# Reading an antibody interface on a Microvirga DUF2218 protein

The surface this antibody Fv covers is made mostly of two helices and their neighbouring loops, where charged side chains lie beside hydrophobic ones. It belongs to a DUF2218 domain-containing protein from Microvirga.

Target sequence: MAALRSEASVGTLVPDRYLAQLCQHLSREVTATYSGREGRAEFGFGQCKLQTGRRALMLVVEAEDENSLARVQHIVSSYLKRSMWREKPTINWIRKSD

Starting Fv: VH: EVQLLESGGGLVQPGGSLRLSCAASGFTISSYEMSWVRQAPGKGLEWVSSISARLGLTYYADSVKGRFTISRDNSKNTLYLQMNSLRAEDTAVYYCARMNPPRRQLGFPMDVWGQGTTVTVSS VL: QAVLTQPASLSASPGASASLTCTLRSGVSLRHRSVYWYQQKPGSPPQYLLRYYSDSNKQQGSGVPSRFSGSKDASANAGILLISGLQSEDEADYYCMIGHNGGSVFGGGTKLTVL

Predicted structure:
Amino acid sequence: MAALRSEASVGTLVPDRYLAQLCQHLSREVTATYSGREGRAEFGFGQCKLQTGRRALMLVVEAEDENSLARVQHIVSSYLKRSMWREKPTINWIRKSD
Amino acid sequence: EVQLLESGGGLVQPGGSLRLSCAASGFTISSYEMSWVRQAPGKGLEWVSSISARLGLTYYADSVKGRFTISRDNSKNTLYLQMNSLRAEDTAVYYCARMNPPRRQLGFPMDVWGQGTTVTVSS
Amino acid sequence: QAVLTQPASLSASPGASASLTCTLRSGVSLRHRSVYWYQQKPGSPPQYLLRYYSDSNKQQGSGVPSRFSGSKDASANAGILLISGLQSEDEADYYCMIGHNGGSVFGGGTKLTVL
């Protein structure tokens, strides 16, 4: 059973901060945890994995169908834009095959 | 018993406003995605707006974006649709619907519907 | 916006089968999407019938008779609602639905007449 997958890389000088903020905000409503430079959120209909790089927050979203994938993308994008309001990020999701 | 009951429909002039309510019983409204679906006289179903379970993210059809606002009041277990700048083409029966998420999500059936409330926009 | 197209009407005899199609005509594939079906009788709200994603991943609505079933025609990019053993009570409007871009998209509906 193949999961659908999309990835995004969001440039920032403080990726650790935004990873923590995103996971903290989501944990009020869904299972979301983080440790070190990694994070994970489980939505039931999909999941998001987060990882910090030196100047980027790396995002991987997965779901079993197209609508669920789009919803995970929308949730993650919405929260990041609110947290990163000063930076006004453009979040470009790239669909991965396989 | 799970039920949805819409109210707040009526006759309004173009440019006017109405607020629709949908009272839920038998379940906690914030645990489910909720939708408004409308049906113009003699026409098919058209999705209007949804609000996600728990997180409360909102989605709108292009035809209503910027004019309609979906919200809920968890303490009253009630869903709302605030409709502003109403147009003749907004005339319809408005249903609220509960989307029942299965344990493994491939989608969300609208498994409970209200009886609808009629909005007529007429000059 | 994705568009689901259904024939406006269909007639079939009692005891026969009816095959209702729901074609997705945008550049959007049904391959990884559930198709939902709803029945609506005059003066009533729609009622959920079933969901079809694949033969191993489908759902019958509560109380919906097994003579209602779903499938897909991959070559036509279409969902199919099959109603076998037609009864007079099956005369109704039938709508398909998919999820798309966070919202829902309904087909235009098919009026099924049982004669």
């Amino acid at each position: 059973m193949a999961a659908l997958r999309s990835e995004a890389s969001v440039g920032t000088l403080v990726p650790d901060r935004y990873l923590a903020q995103l996971c903290q905000h989501l944990s009020r409503e869904v299972t979301a945890t983080y440790s070190g430079r990694e994070g994970r959120a489980e939505f039931g209909f999909g999941q998001c994995k987060l990882q910090t790089g030196r100047r980027a927050l790396m995002l991987v979203v997965e779901a079993e169908d197209e609508n669920s994938l789009a919803r995970v993308q929308h949730i993650v994008s919405s929260y990041l834009k609110r947290s990163m309001w000063r930076e006004k990020p453009t979040i470009n999701w790239i669909r991965k095959s396989d | 018993e799970v039920q949805l009951l819409e109210s707040g429909g009526g006759l309004v002039q173009p440019g006017g406003s109405l607020r629709l309510s949908c009272a839920a019983s038998g379940f906690t409204i914030s645990s489910y995605e909720m939708s408004w679906v409308r049906q113009a006289p003699g026409k098919g179903l058209e999705w209007v707006s949804s609000i996600s379970a728990r997180l409360g993210l909102t989605y709108y059809a292009d035809s209503v974006k910027g004019r309609f606002t979906i919200s809920r009041d968890n303490s009253k277990n009630t869903l709302y649709l605030q409709m502003n700048s109403l147009r003749a083409e907004d005339t319809a029966v408005y249903y609220c619907a509960r989307m029942n998420p299965p344990r493994r999500q491939l989608g969300f059936p609208m498994d409970v519907w209200g009886q609808g409330t009629t909005v007529t926009v007429s000059s | 916006q994705a568009v689901l197209t259904q024939p406006a009407s269909l007639s079939a005899s009692p005891g026969a089968s009816a095959s209702l199609t729901c074609t997705l005509r945008s550049g959007v594939s049904l391959r990884h999407r559930s198709v939902y079906w709803y029945q609506q009788k005059p003066g009533s709200p729609p009622q959920y019938l079933l969901r079809y994603y694949s033969d191993s991943n489908k759902q019958q609505g509560s109380g919906v008779p097994s003579r209602f079933s779903g499938s897909k025609d991959a070559s036509a990019n279409a969902g199919i609602l099959l109603i076998s053993g037609l009864q007079s009570e099956d005369e109704a409007d039938y709508y398909c639905m998919i999820g798309h871009n966070g919202g829902s998209v309904f087909g235009g509906g098919t009026k099924l007449t049982v004669l």

All structures and binding effects here are inferred by computation, not observed. Numbering runs sequentially along each chain, and binder residues are marked VH or VL. Each mutant is built on and compared with the baseline, the best design so far.

## The CDR3 loops of VL and VH

What happens when VL G99E puts an acid into CDR-L3? Predicted binding is reduced. The glycine only grazes target N67, and with glutamate the Fv cannot be placed reliably. There may be too little room for a long side chain.

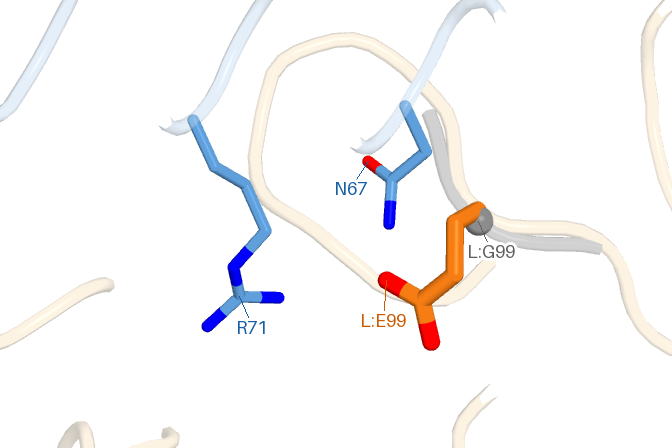
VL G99E overlaid on the baseline pose near target N67 and R71, with the old side chain gray, the new one orange and target residues blue. Throughout, dashed lines are the polar contacts of just the one model drawn; a bond that most other predictions lack is treated as absent in the text.

How does VL N101P fare in the same loop? Predicted affinity falls. The asparagine lies at the edge of contact with target N67 and A70, while the mutant has no dependable binding geometry. Proline restricts the backbone and removes its amide hydrogen, either of which could disturb the loop.

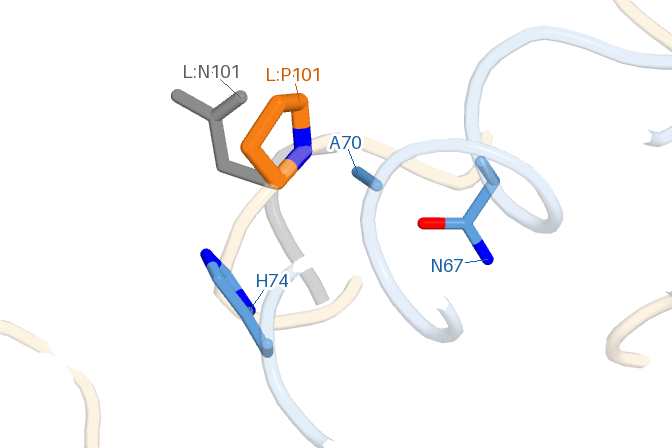
VL N101P overlaid on the baseline pose, with target N67, A70 and H74.

What about changing both CDR3 loops with VH Q105G + VL G99E? The pair is inferior by the score. VH Q105 has no lasting target contact, VL G99 merely brushes target N67, and the mutant's placement is uncertain. Since VL G99E is unfavorable alone, this says little about VH Q105G.

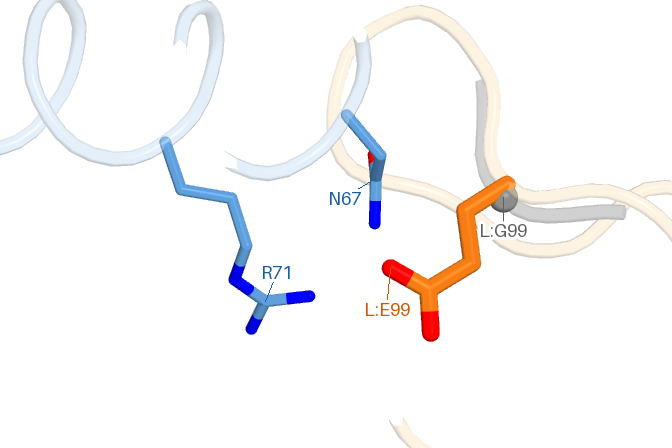
VL G99E from the double mutant, overlaid on the baseline pose near target N67 and R71.

Does VH R104L suit CDR-H3? It brings a predicted loss. The arginine holds no target residue steadily, and the leucine mutant yields no trustworthy complex, so contacts do not explain the result.

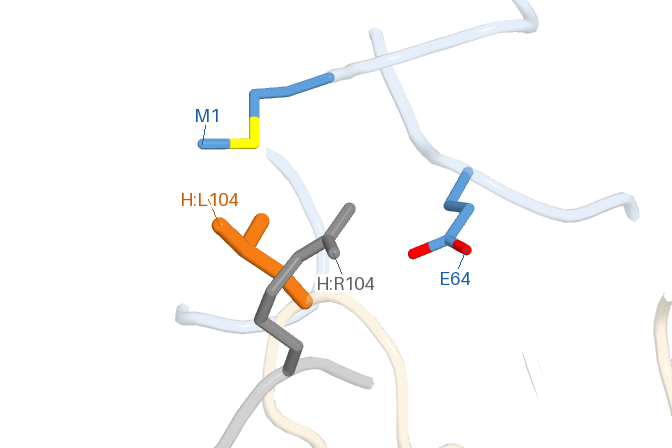
VH R104L with target M1 and E64.

## Around the target's acidic residues

What follows from VH R54Q + VH L106Y? This mutant is expected to be a weaker binder. In the baseline, VH R54 rests against target E29, and VH L106 against target E64 and D65; afterwards the arrangement is unclear. Removing a positive charge near an acid could cost something, as could adding a bulky ring, but the two effects cannot be separated.

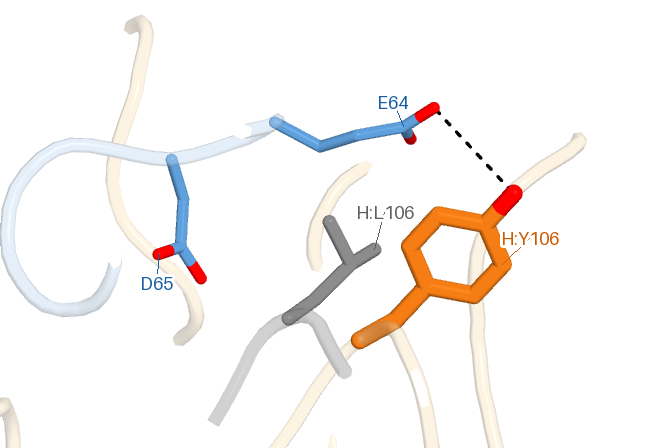
VH L106Y with target E64 and D65.

How does CDR-H3 respond to VH R104P? Predicted binding is essentially unchanged, and the baseline keeps its arginine. Proline settles against target G44 and F45, where arginine had no steady partner. Given the leucine result, this suggests that loop shape may matter more here than charge.

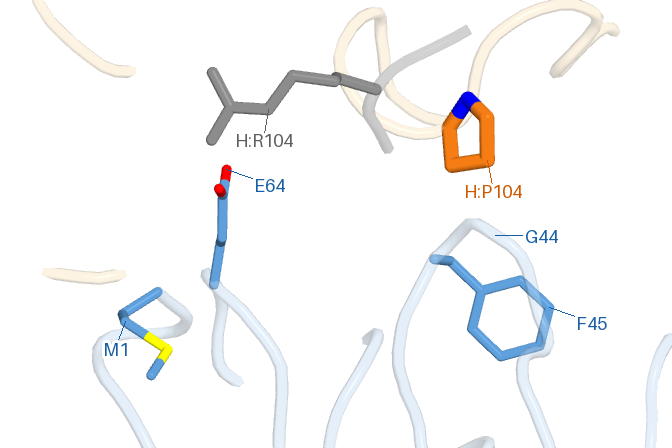
VH R104P with target M1, G44, F45 and E64.

And the same substitution in CDR-L1, VL R33P? Predicted affinity falls. The arginine leans on target E66, whereas the mutant finds no well-defined position. Lost charge attraction or a distorted backbone could be responsible, especially as neighbouring VL H32 forms a backbone-to-backbone hydrogen bond with that glutamate.

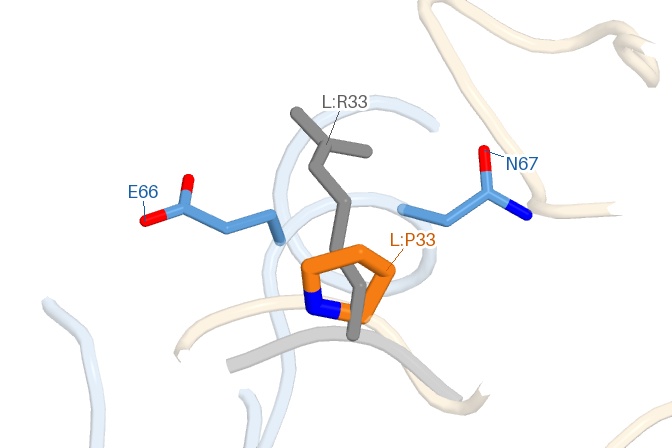
VL R33P overlaid on the baseline pose beside target E66 and N67.

## CDR-H2 along the helix

What does an aromatic ring do in VH L57F? Predicted binding is improved, and this mutant becomes the baseline. Leucine touches target I75, while phenylalanine spreads across target H74, I75, S78 and Y79, probably covering the helix more fully. Elsewhere, VH L55 picks up target F43, and the VL N101 backbone gains a hydrogen bond to target N67.

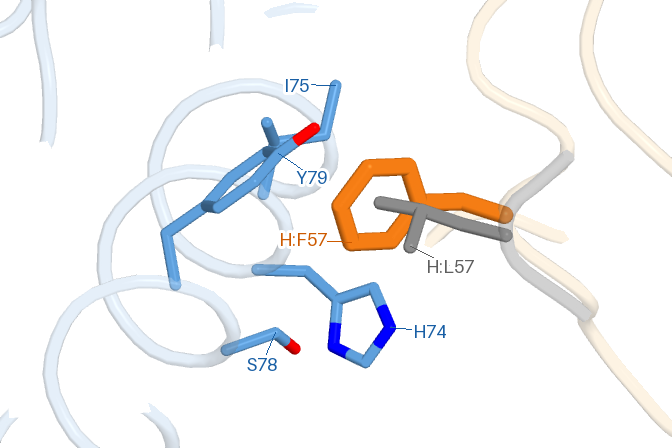
VH L57F with target H74, I75, S78 and Y79.

What about nearby VH Y59S? The predicted loss is large. In the baseline, tyrosine lies against target R71 and H74; with serine, no convincing complex emerges. Serine retains a hydroxyl but is probably too short to replace the ring's packing.

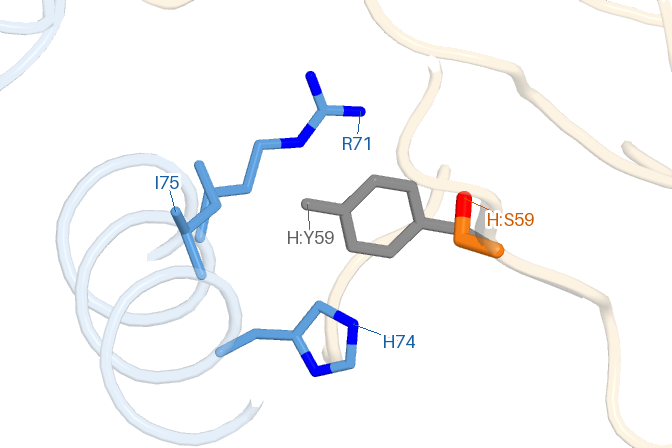
VH Y59S overlaid on the baseline pose, with target R71, H74 and I75.

## CDR-L3 along the helix

How does VL N101Y fare? Predicted affinity falls sharply. The asparagine now bonds to target N67 through its backbone, and the tyrosine mutant cannot be positioned with confidence. With proline also unfavorable, asparagine may be supporting a particular turn in the loop.

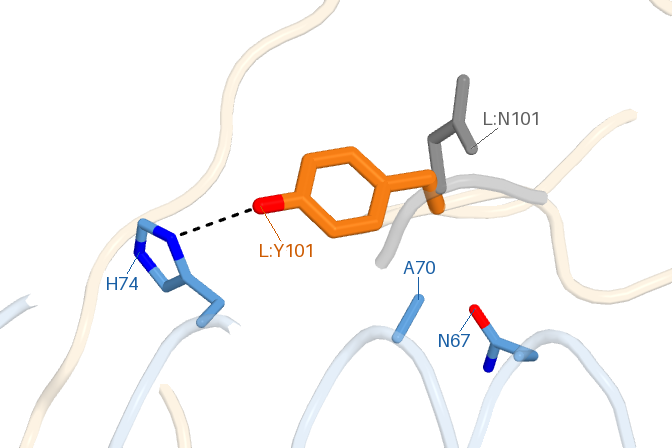
VL N101Y with target N67, A70 and H74.

What if the glycine tested earlier takes a neutral side chain, VL G99Q? Predicted binding is greatly reduced. Glycine's glancing contact with target N67 gives way to an unresolved interface. Both glutamine and glutamate lose ground, which points to size or backbone geometry more than charge.

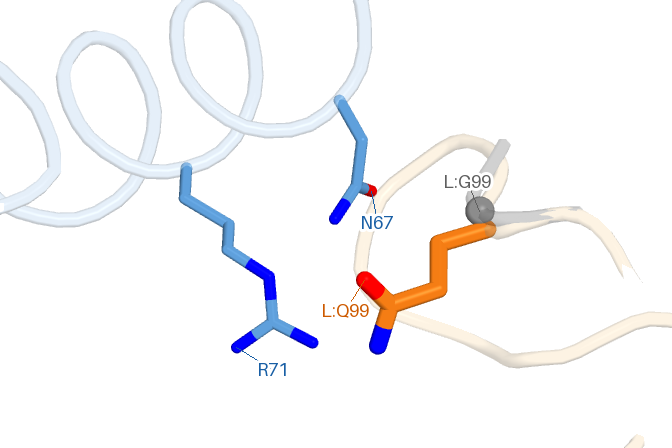
VL G99Q with target N67 and R71.

What does VL G102L do at another glycine in this loop? It gives a large predicted gain and joins VH L57F in the baseline. The backbone keeps its hydrogen bonds to target N67 and R71, while the new side chain nestles against target A70, R71 and H74. Leucine appears to fill space that glycine leaves empty.

The surroundings shift too. VL G103 gains a backbone hydrogen bond to target N67 as VL H100 and VL N101 lose theirs, and VH L55 reaches target V30.

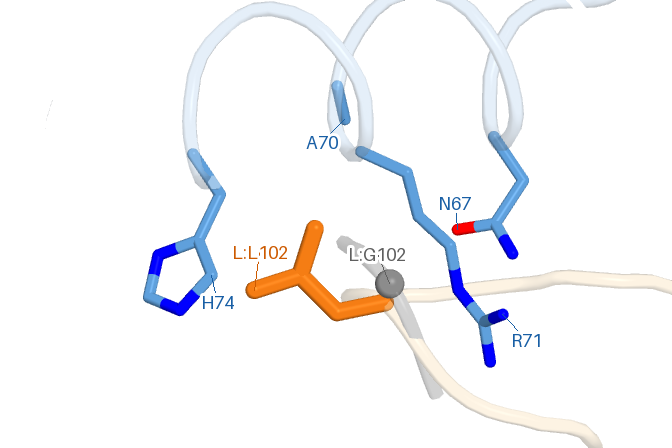
VL G102L with target N67, A70, R71 and H74.

## Around target R71 and F45

What comes of two conservative mutations, VH E33Q + VH F108Y? The mutant is far inferior by the score. In the baseline, VH E33 forms a salt bridge with target R71 and VH F108 sits against target F45; the mutant's contacts are uncertain. Neutralizing the acid or adding a hydroxyl to a hydrophobic contact could each hurt, but neither is tested alone.

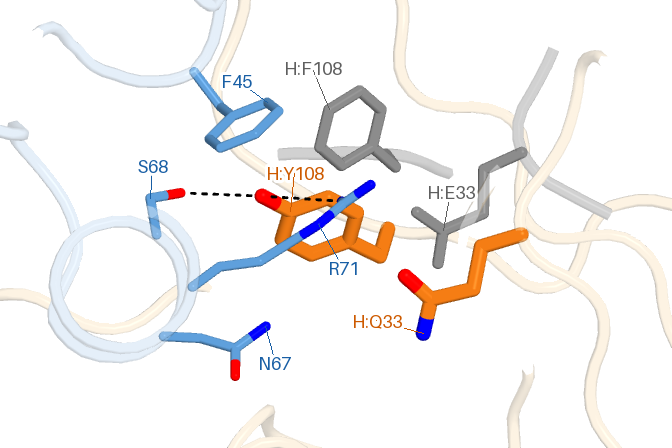
VH E33Q + VH F108Y with target F45, N67, S68 and R71.

Does VH L106W suit CDR-H3? It is expected to make a weaker binder. Leucine has no persistent contact in the current baseline, while tryptophan meets target G44, F45 and E64. These added contacts do not explain the loss, though the large ring might strain the loop or shield the acid from water.

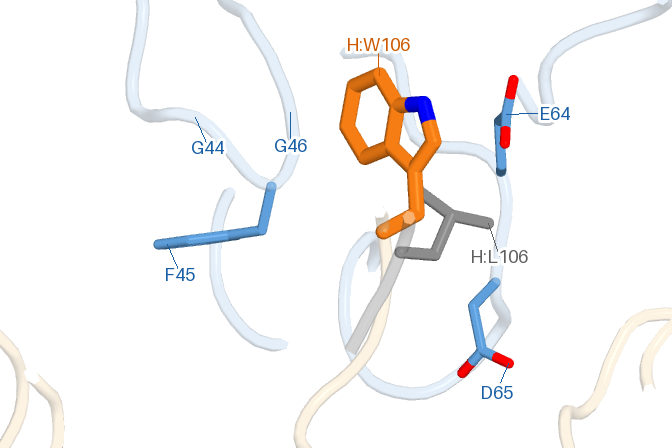
VH L106W with target G44, F45, G46, E64 and D65.

What happens with a polar ring, VL L102H? Predicted affinity falls steeply. Leucine combines backbone bonds to target N67 and R71 with packing against target A70, R71 and H74, whereas histidine leaves the binding mode in doubt. As leucine outperforms both glycine and histidine, the site seems to prefer aliphatic bulk.

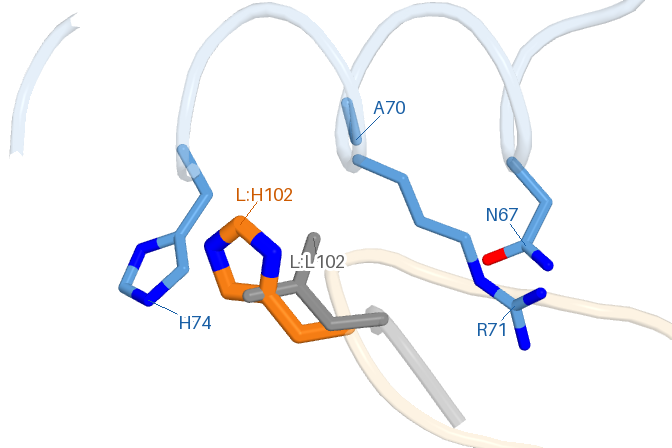
VL L102H with target N67, A70, R71 and H74.

## Beside target E29 and N67

What results from shrinking one side chain and enlarging another, VH L55G + VL H100Y? Predicted affinity rises, and both mutations enter the baseline. VH L55 contacts target L26, E29, V30, F43, I75 and Y79, while glycine only skims target E29. However, the VH G56 backbone now bonds to target E29, and VH F57 trades target H74, S78 and Y79 for E29 and F43.

Meanwhile, VL Y100 makes a backbone hydrogen bond to target N67, which the histidine scarcely reached. Glycine may let CDR-H2 settle with its phenylalanine in the vacated space, but neither mutation can be credited separately.

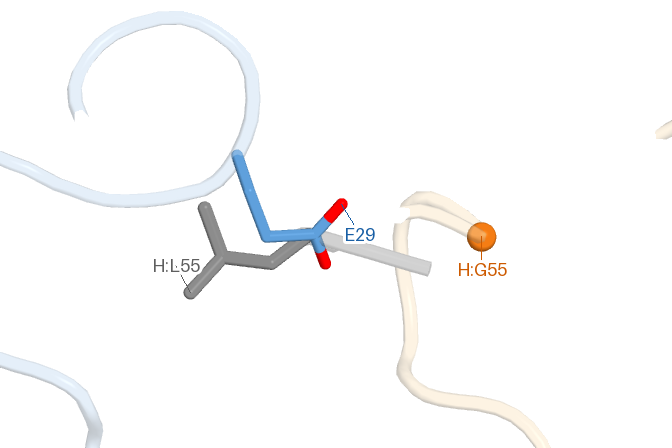
VH L55G near target E29, with the previous binder overlaid on the new pose.

## What this target wants from a binder

The best design overall carries VH L55G + VH L57F + VL H100Y + VL G102L and is expected to be a much stronger binder than the start.

Its sequence: VH: EVQLLESGGGLVQPGGSLRLSCAASGFTISSYEMSWVRQAPGKGLEWVSSISARGGFTYYADSVKGRFTISRDNSKNTLYLQMNSLRAEDTAVYYCARMNPPRRQLGFPMDVWGQGTTVTVSS VL: QAVLTQPASLSASPGASASLTCTLRSGVSLRHRSVYWYQQKPGSPPQYLLRYYSDSNKQQGSGVPSRFSGSKDASANAGILLISGLQSEDEADYYCMIGYNLGSVFGGGTKLTVL

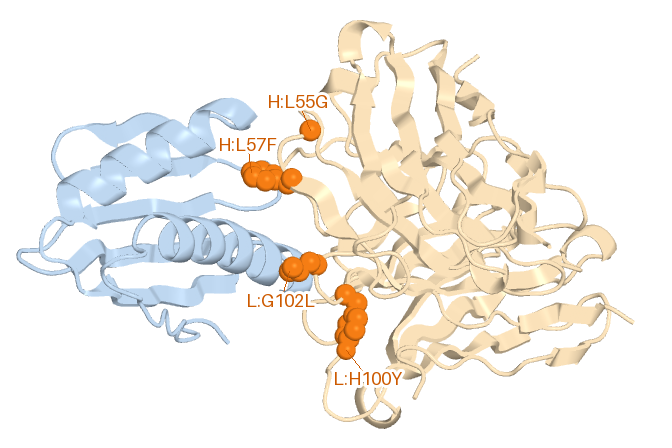
The whole final complex, with the target pale blue, the binder pale orange and side chains that differ from the start as orange spheres.

Around target R71, the predictions favor an aliphatic side chain at VL 102 and an aromatic one at VH 59. They also favor keeping the acid at VH 33, paired with that arginine, together with phenylalanine at VH 108 against target F45. Phenylalanine at VH 57 covers the hydrophobic patch of target V30, F43 and I75, while glycine at VH 55 and tyrosine at VL 100 are supported only as a pair.

Backbone hydrogen bonds carry much of the remaining modelled interface: CDR-L3 to target N67, CDR-H2 to target E29, and VL H32 to target E66. The predictions favor retaining VL G99, VL N101 and VL R33, probably in part to preserve those loop shapes. They disfavor histidine at VL 102, serine at VH 59, leucine at VH 104 and tryptophan at VH 106, even though that tryptophan touches more of the target.